# A minibinder against tellurite resistance protein

The target is tellurite resistance protein from Alphaproteobacteria, possibly a single domain of it.

Target sequence: MSYVRWSRNVNSHKTPSNQRPEGLPDGVEPYRQSPVFTQDSVPDAFLQEHNTKDGVWAVIHVDSGKLFFEVPSTGTEKTLEAGDITVAEPVVPHRVEPIGAVSFWVEFWR

Starting minibinder: QISPEERKLLASIFLVALMELPPEVPESIRELFIRLIEAVKNGEPLSPEEQRLAREAIEEYLGPADRRKAQEIFEKFINQ

Structure prediction before any mutation:
């Protein structure tokens, strides 16, 4: 019996990103949305240096609170707040860290 | 033997890989990652075939940083 049930909560009322986030190459399209994560449910993999497989972009959406985002290889450091997005490029290691109570989700593009 | 922290991290890496899989990936690969997450969380042994499939999946479907970490921890997991 399947253990893994993504929390497919009622965030279906959130408008999916119909607008193309800046920083994505032409021709990639969204194919999956993660569950909404909080400071209590964020995967440990995201808290350490993490990267997607080649050819997969991750678009991070913050719904509430604050999320630290960094790309050590470029020196990028951002504090994302409600309504902010950022794009993590394939293969490039990055990490996130909740700053107190937060809700965020990831949309994967290829 | 892997630590509780390593166990949690390995399961988390497999979960993130599962989320990122493009839609054209065969269902058997999704089912494999689901099996791997459960086995790691519960400390369950994997068959030799499952171990081989897991090594191939780690190589094929993880980004490089995740792959290196998963390879190290996974080998410790199957040898406990």
């Amino acid at each position: 019996m399947s253990y893994v049930r993504w929390s497919r909560n009622v965030n279906s009322h959130k408008t999916p990103s119909n607008q193309r986030p800046e920083g994505l190459p032409d021709g990639v399209e969204p194919y999956r949305q993660s569950p909404v994560f909080t400071q209590d449910s964020v995967p440990d993999a995201f808290l350490q240096e993490h990267n997607t497989k080649d050819g997969v972009w991750a678009v991070i959406h913050v719904d509430s609170g604050k999320l630290f985002f960094e790309v050590p290889s470029t020196g990028t450091e951002k504090t994302l707040e409600a309504g902010d997005i950022t794009v993590a490029e394939p293969v490039v290691p990055h990490r996130v860290e909740p700053i107190g109570a937060v809700s965020f989700w990831v949309e994967f593009w290829r | 033997q892997i630590s509780p922290e390593e166990r949690k991290l390995l399961a988390s890496i497999f979960l993130v890989a599962l989320m990122e899989l493009p839609p054209e990936v065969p269902e058997s690969i999704r089912e494999l990652f689901i099996r791997l997450i459960e086995a790691v969380k519960n400390g369950e042994p994997l068959s030799p075939e499952e171990q081989r499939l897991a090594r191939e999946a780690i190589e094929e479907y993880l980004g490089p940083a995740d792959r290196r970490k998963a390879q190290e921890i996974f080998e410790k997991f199957i040898n406990q």

Every structure and outcome described here is a computed prediction, and none comes from a binding experiment.

## Helix 3 and the end of helix 1

The first step, p.Gln51Arg in the binder, has a neutral predicted effect. Neither glutamine nor arginine at this helix 3 position makes lasting contact with the target, so the added charge has no evident partner. The starting design remains the current lead.

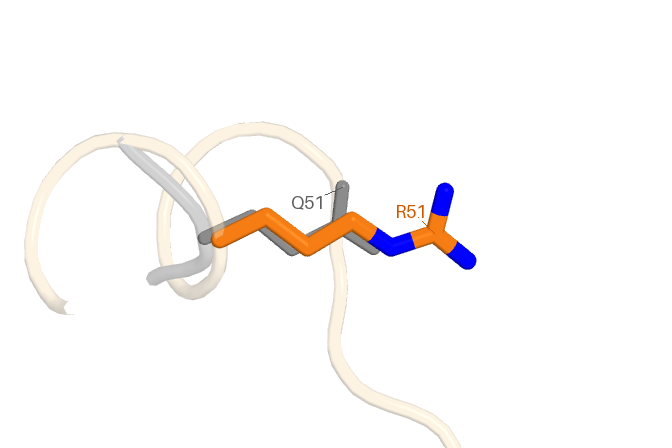
The site of p.Gln51Arg, with the old side chain gray and the new one orange; target residues, blue in these close-ups, are too distant to appear. The close-ups each come from a single predicted structure, whose polar contacts are dashed; the description keeps to bonds found in a majority of the models.

Next, p.Glu20Ala/p.Leu62Met gives a better predicted binder. Binder Glu20, at the end of helix 1, hydrogen-bonds to target His50 and rests against Thr52 and Phe108. Alanine keeps only the Phe108 contact and a backbone hydrogen bond to target Tyr31. Loop residue 62 merely grazes target Lys53 in either form. Elsewhere, binder Leu15 and Ile37 meet target Tyr3, while binder Asp66 loses its hydrogen bond to His50.

Burying a carboxylate beside an aromatic ring can cost more than a hydrogen bond repays, so removing Glu20 may help, though neither substitution is tested alone. Both enter the current lead.

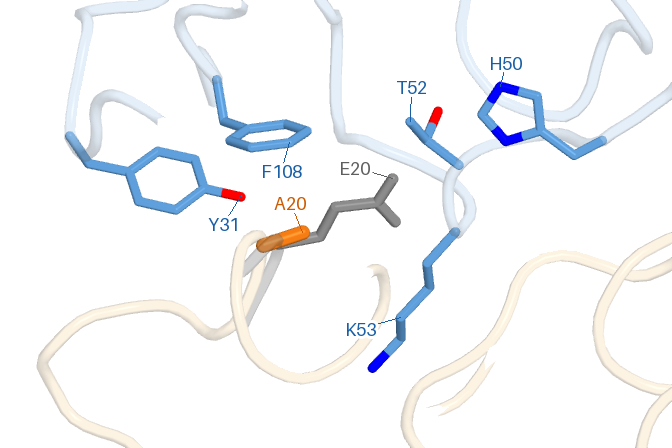
The p.Glu20Ala substitution with target Tyr31, His50, Thr52, Lys53 and Phe108.

## Helix 4 beside target His50

With p.Asp66Met, the predicted effect is strongly negative. Binder Asp66 lies against target His50 and makes a backbone hydrogen bond to Asn51. The methionine variant has no reliable modelled placement, so its contacts cannot be read. A short, charged side chain may suit this polar loop better than a long, hydrophobic one. The current lead keeps aspartate.

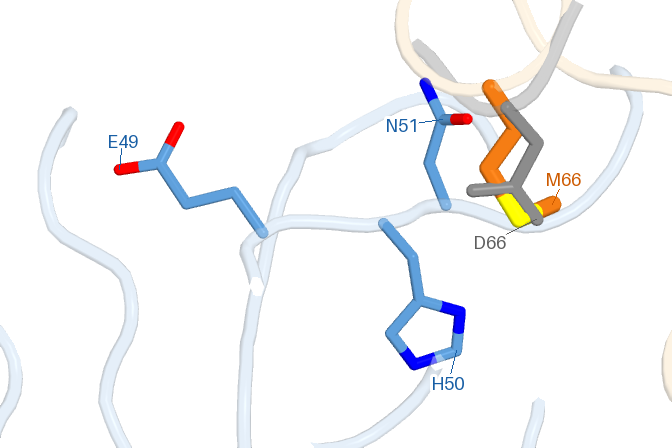
The p.Asp66Met variant overlaid on the earlier pose, with target Glu49, His50 and Asn51.

## Along helix 1

The pair p.Ser12Asp/p.Ala20Phe leaves predicted binding about level. Binder Ser12 touches target Pro43 and Asp44 and hydrogen-bonds to the Ala45 backbone. Aspartate retains Pro43 and bonds to the Asp44 backbone instead, but brings like charges together. Phe20 keeps alanine's contacts and also reaches target Thr52, Lys53 and Val56. Extra packing might offset repulsion, or both changes might matter little. Neither is kept.

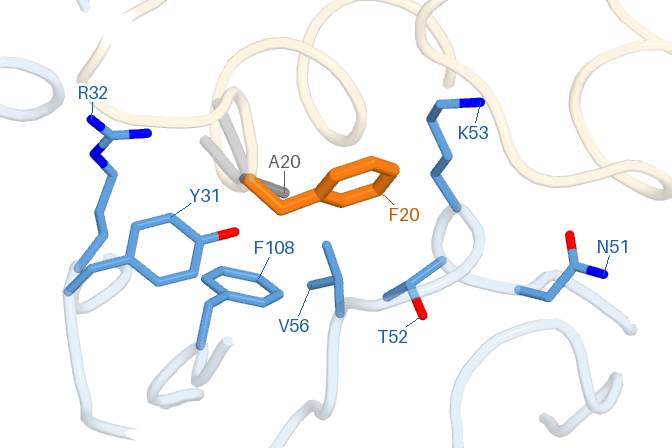
The p.Ala20Phe substitution with target Tyr31, Arg32, Asn51, Thr52, Lys53, Val56 and Phe108.

The predicted effect of p.Met19Ile/p.Met62Leu is neutral. Binder Met19 sits against target Trp6 and Phe37, with a backbone hydrogen bond to Arg32. Isoleucine loses that bond but keeps both aromatic contacts and adds Phe108. Leu62 again only brushes Lys53. Its harmless return hints that position 20 mattered more in the earlier gain, although the accompanying substitution prevents a firm conclusion. The current lead stands.

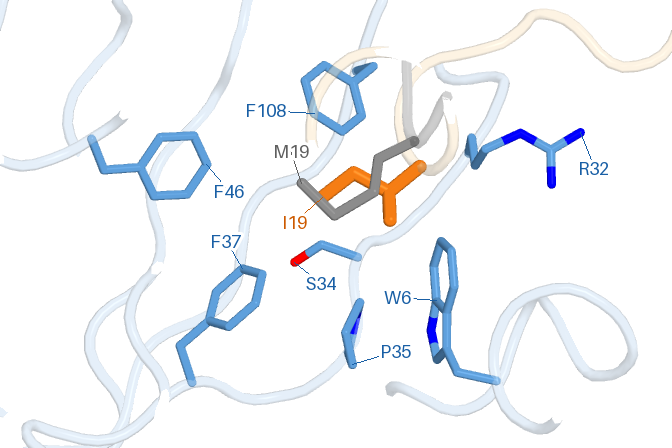
The p.Met19Ile substitution with target Trp6, Arg32, Ser34, Pro35, Phe37, Phe46 and Phe108.

With p.Leu9Gly, predicted binding hardly moves. Binder Leu9 leans on target Asp44 and Gln48, whereas glycine has no persistent contact. Leucine against polar residues probably contributes little, and new contacts from binder Ser12 to Ala45 and Met19 to Phe108 may compensate. The current lead retains Leu9.

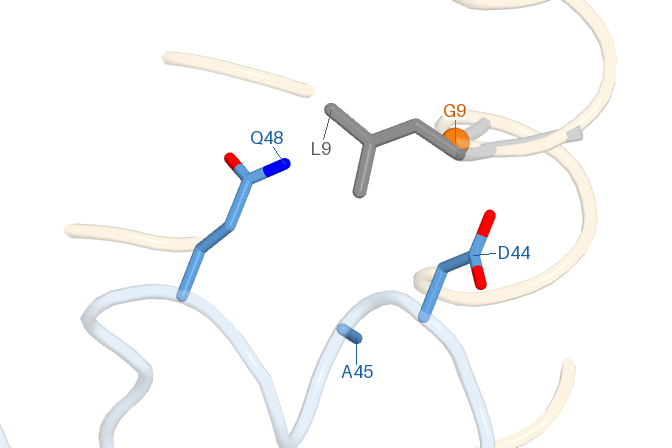
The p.Leu9Gly substitution with target Asp44, Ala45 and Gln48.

The step p.Leu15Val/p.Val16Ile produces a comparable predicted binder. The smaller Val15 still reaches target Tyr3. Ile16 preserves valine's contacts with target Pro43 and Phe46 and adds Ala45. Both positions stay branched and hydrophobic, which may explain the tolerance. The pair is not adopted.

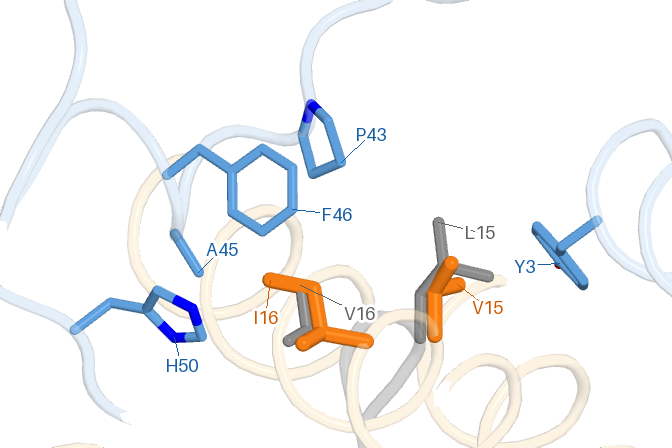
The p.Leu15Val/p.Val16Ile pair with target Tyr3, Pro43, Ala45, Phe46 and His50.

For p.Met19Gln, the predicted effect is also neutral. Glutamine gives up methionine's contacts with target Trp6, Phe37 and Arg32 and lies against Pro35. Binder Leu15 and Ile37 leave target Tyr3, while binder Asp66 regains its hydrogen bond to His50. The contacts do not readily explain why so much lost packing costs so little. Met19 stays, although a hydrophobic residue appears optional here.

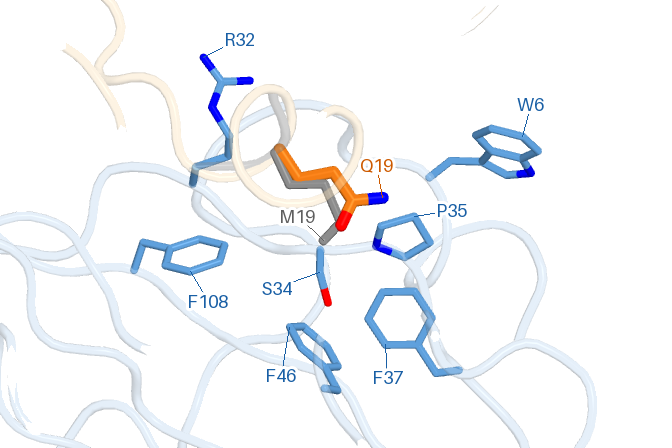
The p.Met19Gln substitution with target Trp6, Arg32, Ser34, Pro35, Phe37, Phe46 and Phe108.

Combining p.Lys8Leu/p.Gly63Asp makes a far poorer predicted binder, and the pair is dropped. In the current lead, binder Lys8 forms a salt bridge with target Asp44, and loop residue Gly63 skims target Asn51, Thr52 and Lys53. The variant cannot be placed on the target with confidence. Leucine cannot form the salt bridge, and aspartate might crowd the loop or restrict a turn that glycine allows. Either or both could be responsible.

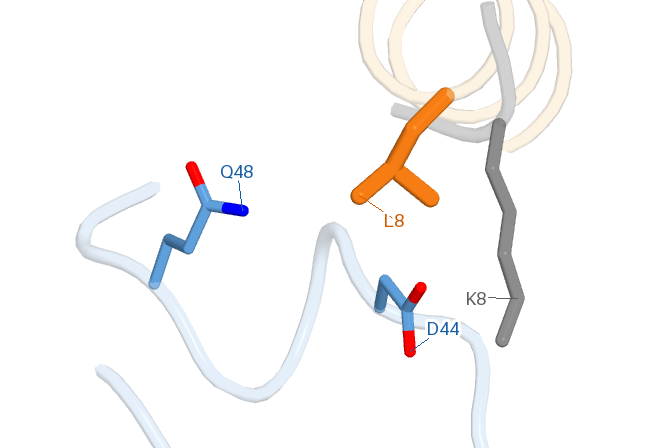
The p.Lys8Leu substitution with target Asp44 and Gln48.

Trimming with p.Ala20Gly has no appreciable predicted effect, and alanine is retained. The backbone hydrogen bond to target Tyr31 survives. Residue 20 loses its contact with target Phe108, which binder Met19 now touches. Glycine, alanine and phenylalanine all being tolerated suggests that size matters less here than the absence of glutamate's charge.

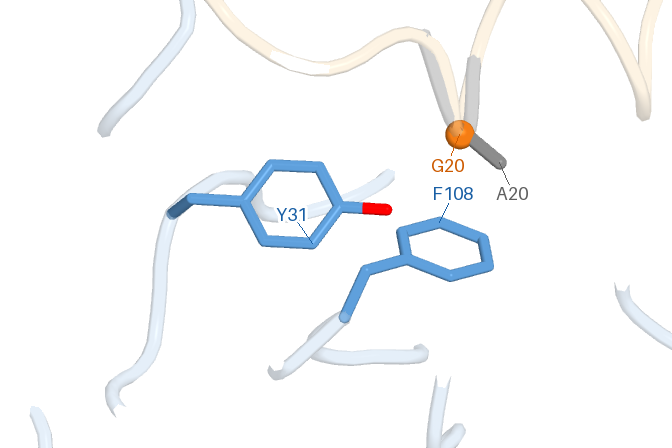
The p.Ala20Gly substitution with target Tyr31 and Phe108.

## Helices 4 and 2

The predicted effect of p.Asp66Leu is strongly negative. As with methionine, no dependable pose emerges to compare with aspartate's contacts at target His50 and Asn51. Differently shaped hydrophobic residues fare alike, suggesting a need for aspartate's polarity or compactness. Its hydrogen bond to His50 is unlikely to be the whole reason, since the current lead lacks it. Asp66 stays.

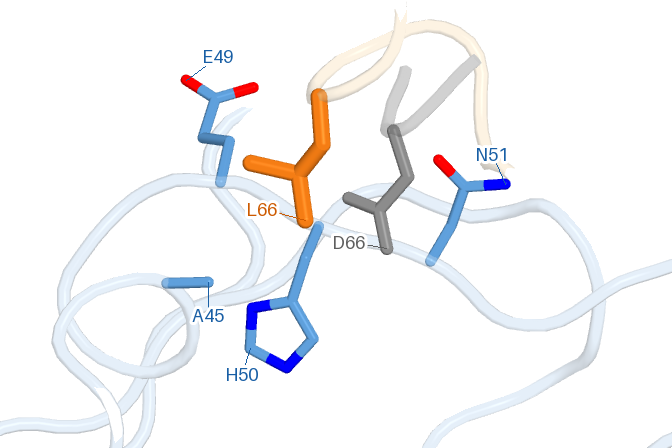
The p.Asp66Leu substitution with target Ala45, Glu49, His50 and Asn51.

Further along helix 4, p.Lys69Leu yields a similar predicted binder. Binder Lys69 hydrogen-bonds to the backbone of target Glu49, while leucine finds no regular partner. Binder Asp66 gains a hydrogen bond to the Asn51 backbone, and binder Leu15 and Ile37 lose Tyr3. The lysine's bond seems dispensable, perhaps because water can replace it. The current lead is unchanged.

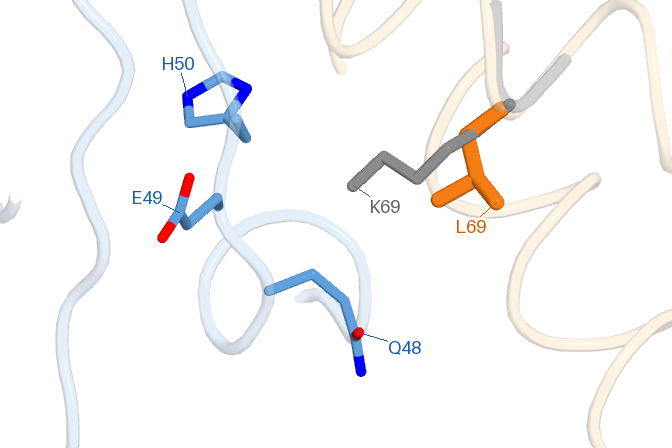
The p.Lys69Leu substitution with target Gln48, Glu49 and His50.

In helix 2, p.Lys41Arg is neutral for predicted binding and is not kept. Binder Lys41 hydrogen-bonds to target Tyr3, but arginine makes no sustained contact, and binder Leu15 and Ile37 also lose Tyr3. Contacts with this tyrosine come and go without changing the outcome, so they probably contribute little.

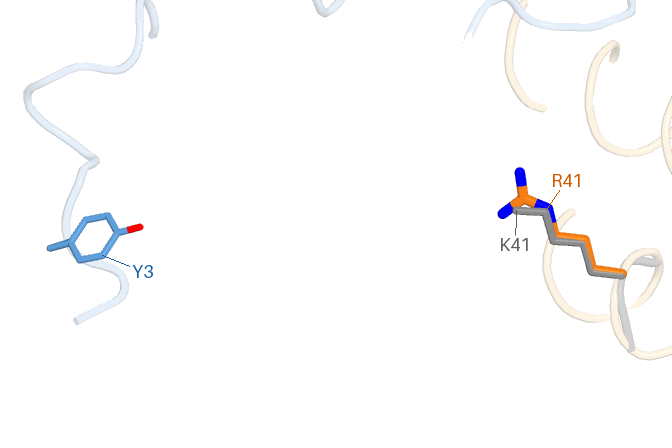
The p.Lys41Arg substitution with target Tyr3.

Back in helix 4, p.Ala65Leu gives a better predicted binder. Binder Ala65 touches target His50. Leucine instead reaches Glu49 and Pro93, keeping the backbone hydrogen bond to Asn51. Binder Leu9 also gains contact with target Ala45, and binder Lys69 a hydrogen bond to Gln48. The likely benefit is that leucine covers nonpolar surface beyond alanine's reach, on the proline ring and the glutamate's carbon chain. This variant becomes the current lead.

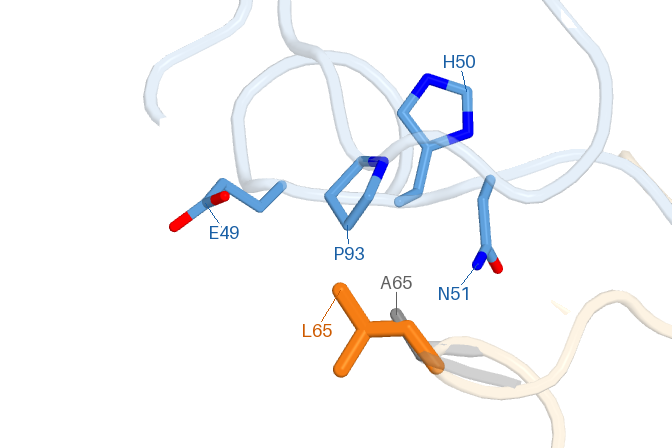
The p.Ala65Leu substitution with target Glu49, His50, Asn51 and Pro93.

## Charged residues of helices 1 and 2

The predicted effect of p.Lys8Arg/p.Met19Leu is neutral. Arg8 packs less against target Asp44 but preserves the salt bridge. Binder Met19 now touches target Trp6, Ser34, Phe37, Phe46 and Phe108. Leucine keeps Trp6, Phe37 and Phe108, exchanging the others for Pro35. Each substitution conserves the original chemistry, plausibly explaining the tie. Neither is carried forward.

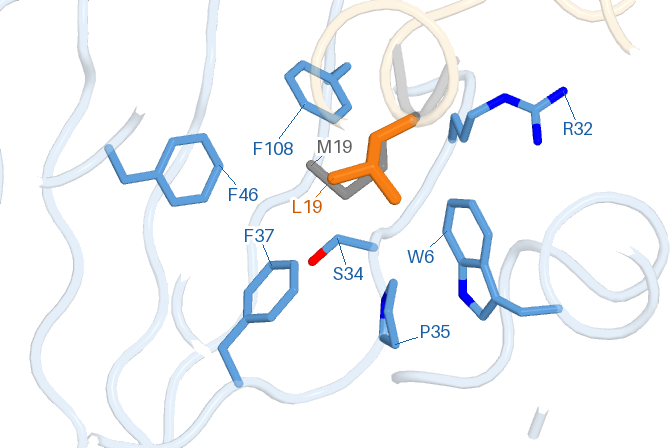
The p.Met19Leu substitution with target Trp6, Arg32, Ser34, Pro35, Phe37, Phe46 and Phe108.

With p.Arg30Lys/p.Glu38Lys, the design is an equivalent predicted binder. Binder Arg30 hydrogen-bonds to target Ser7 and lies against Ser7 and the like-charged Arg8. Lys30 loses these contacts and sits near another positive charge, target Arg32. Binder Glu38 touches and hydrogen-bonds to target Tyr3, whereas Lys38 has no stable contact. Binder Met19 regains its backbone bond to Arg32. These helix 2 interactions again appear expendable, and the current lead holds.

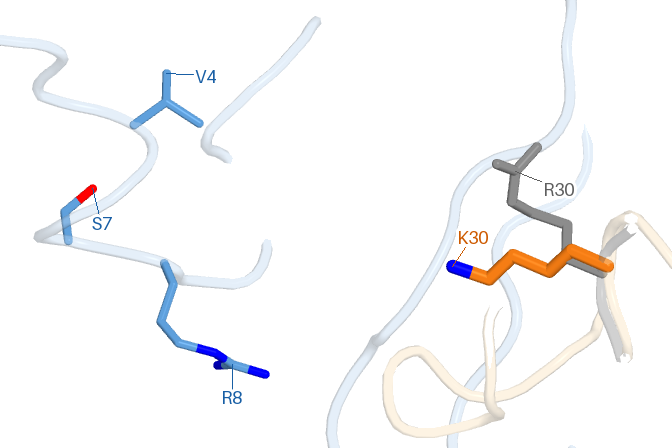
The p.Arg30Lys substitution with target Val4, Ser7 and Arg8.

## The resulting complex

The best design overall carries p.Glu20Ala/p.Leu62Met/p.Ala65Leu. It is a better predicted binder than the start, with a confidently modelled interface.

Final minibinder: QISPEERKLLASIFLVALMALPPEVPESIRELFIRLIEAVKNGEPLSPEEQRLAREAIEEYMGPLDRRKAQEIFEKFINQ

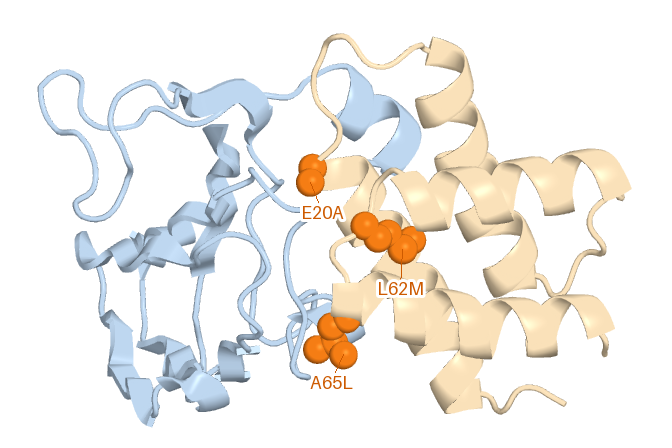
The whole final complex, with the target pale blue, the binder pale orange and side chains differing from the start as orange spheres.

## What this target wants

The predictions point most clearly to the start of binder helix 4. They favor leucine over alanine at position 65, facing target Glu49 and Pro93, and aspartate at position 66, beside target His50. Avoid methionine or leucine at 66, since this site appears to need something short and polar.

Along helix 1, the predictions favor an uncharged residue at position 20, near target Phe108, with its backbone bonded to Tyr31. Lysine or arginine at position 8 supplies a salt bridge to target Asp44. Keeping that charge and binder Gly63 is prudent, because replacing both together is predicted to be very damaging.

Valine or isoleucine at binder position 16 covers target Phe46. Methionine, isoleucine or leucine at 19 fits against target Trp6 and Phe37, although glutamine is tolerated too. Binder positions 9, 30, 38, 41, 51 and 69 accept the changes tried with little predicted effect, so the predictions give little reason to prioritize them.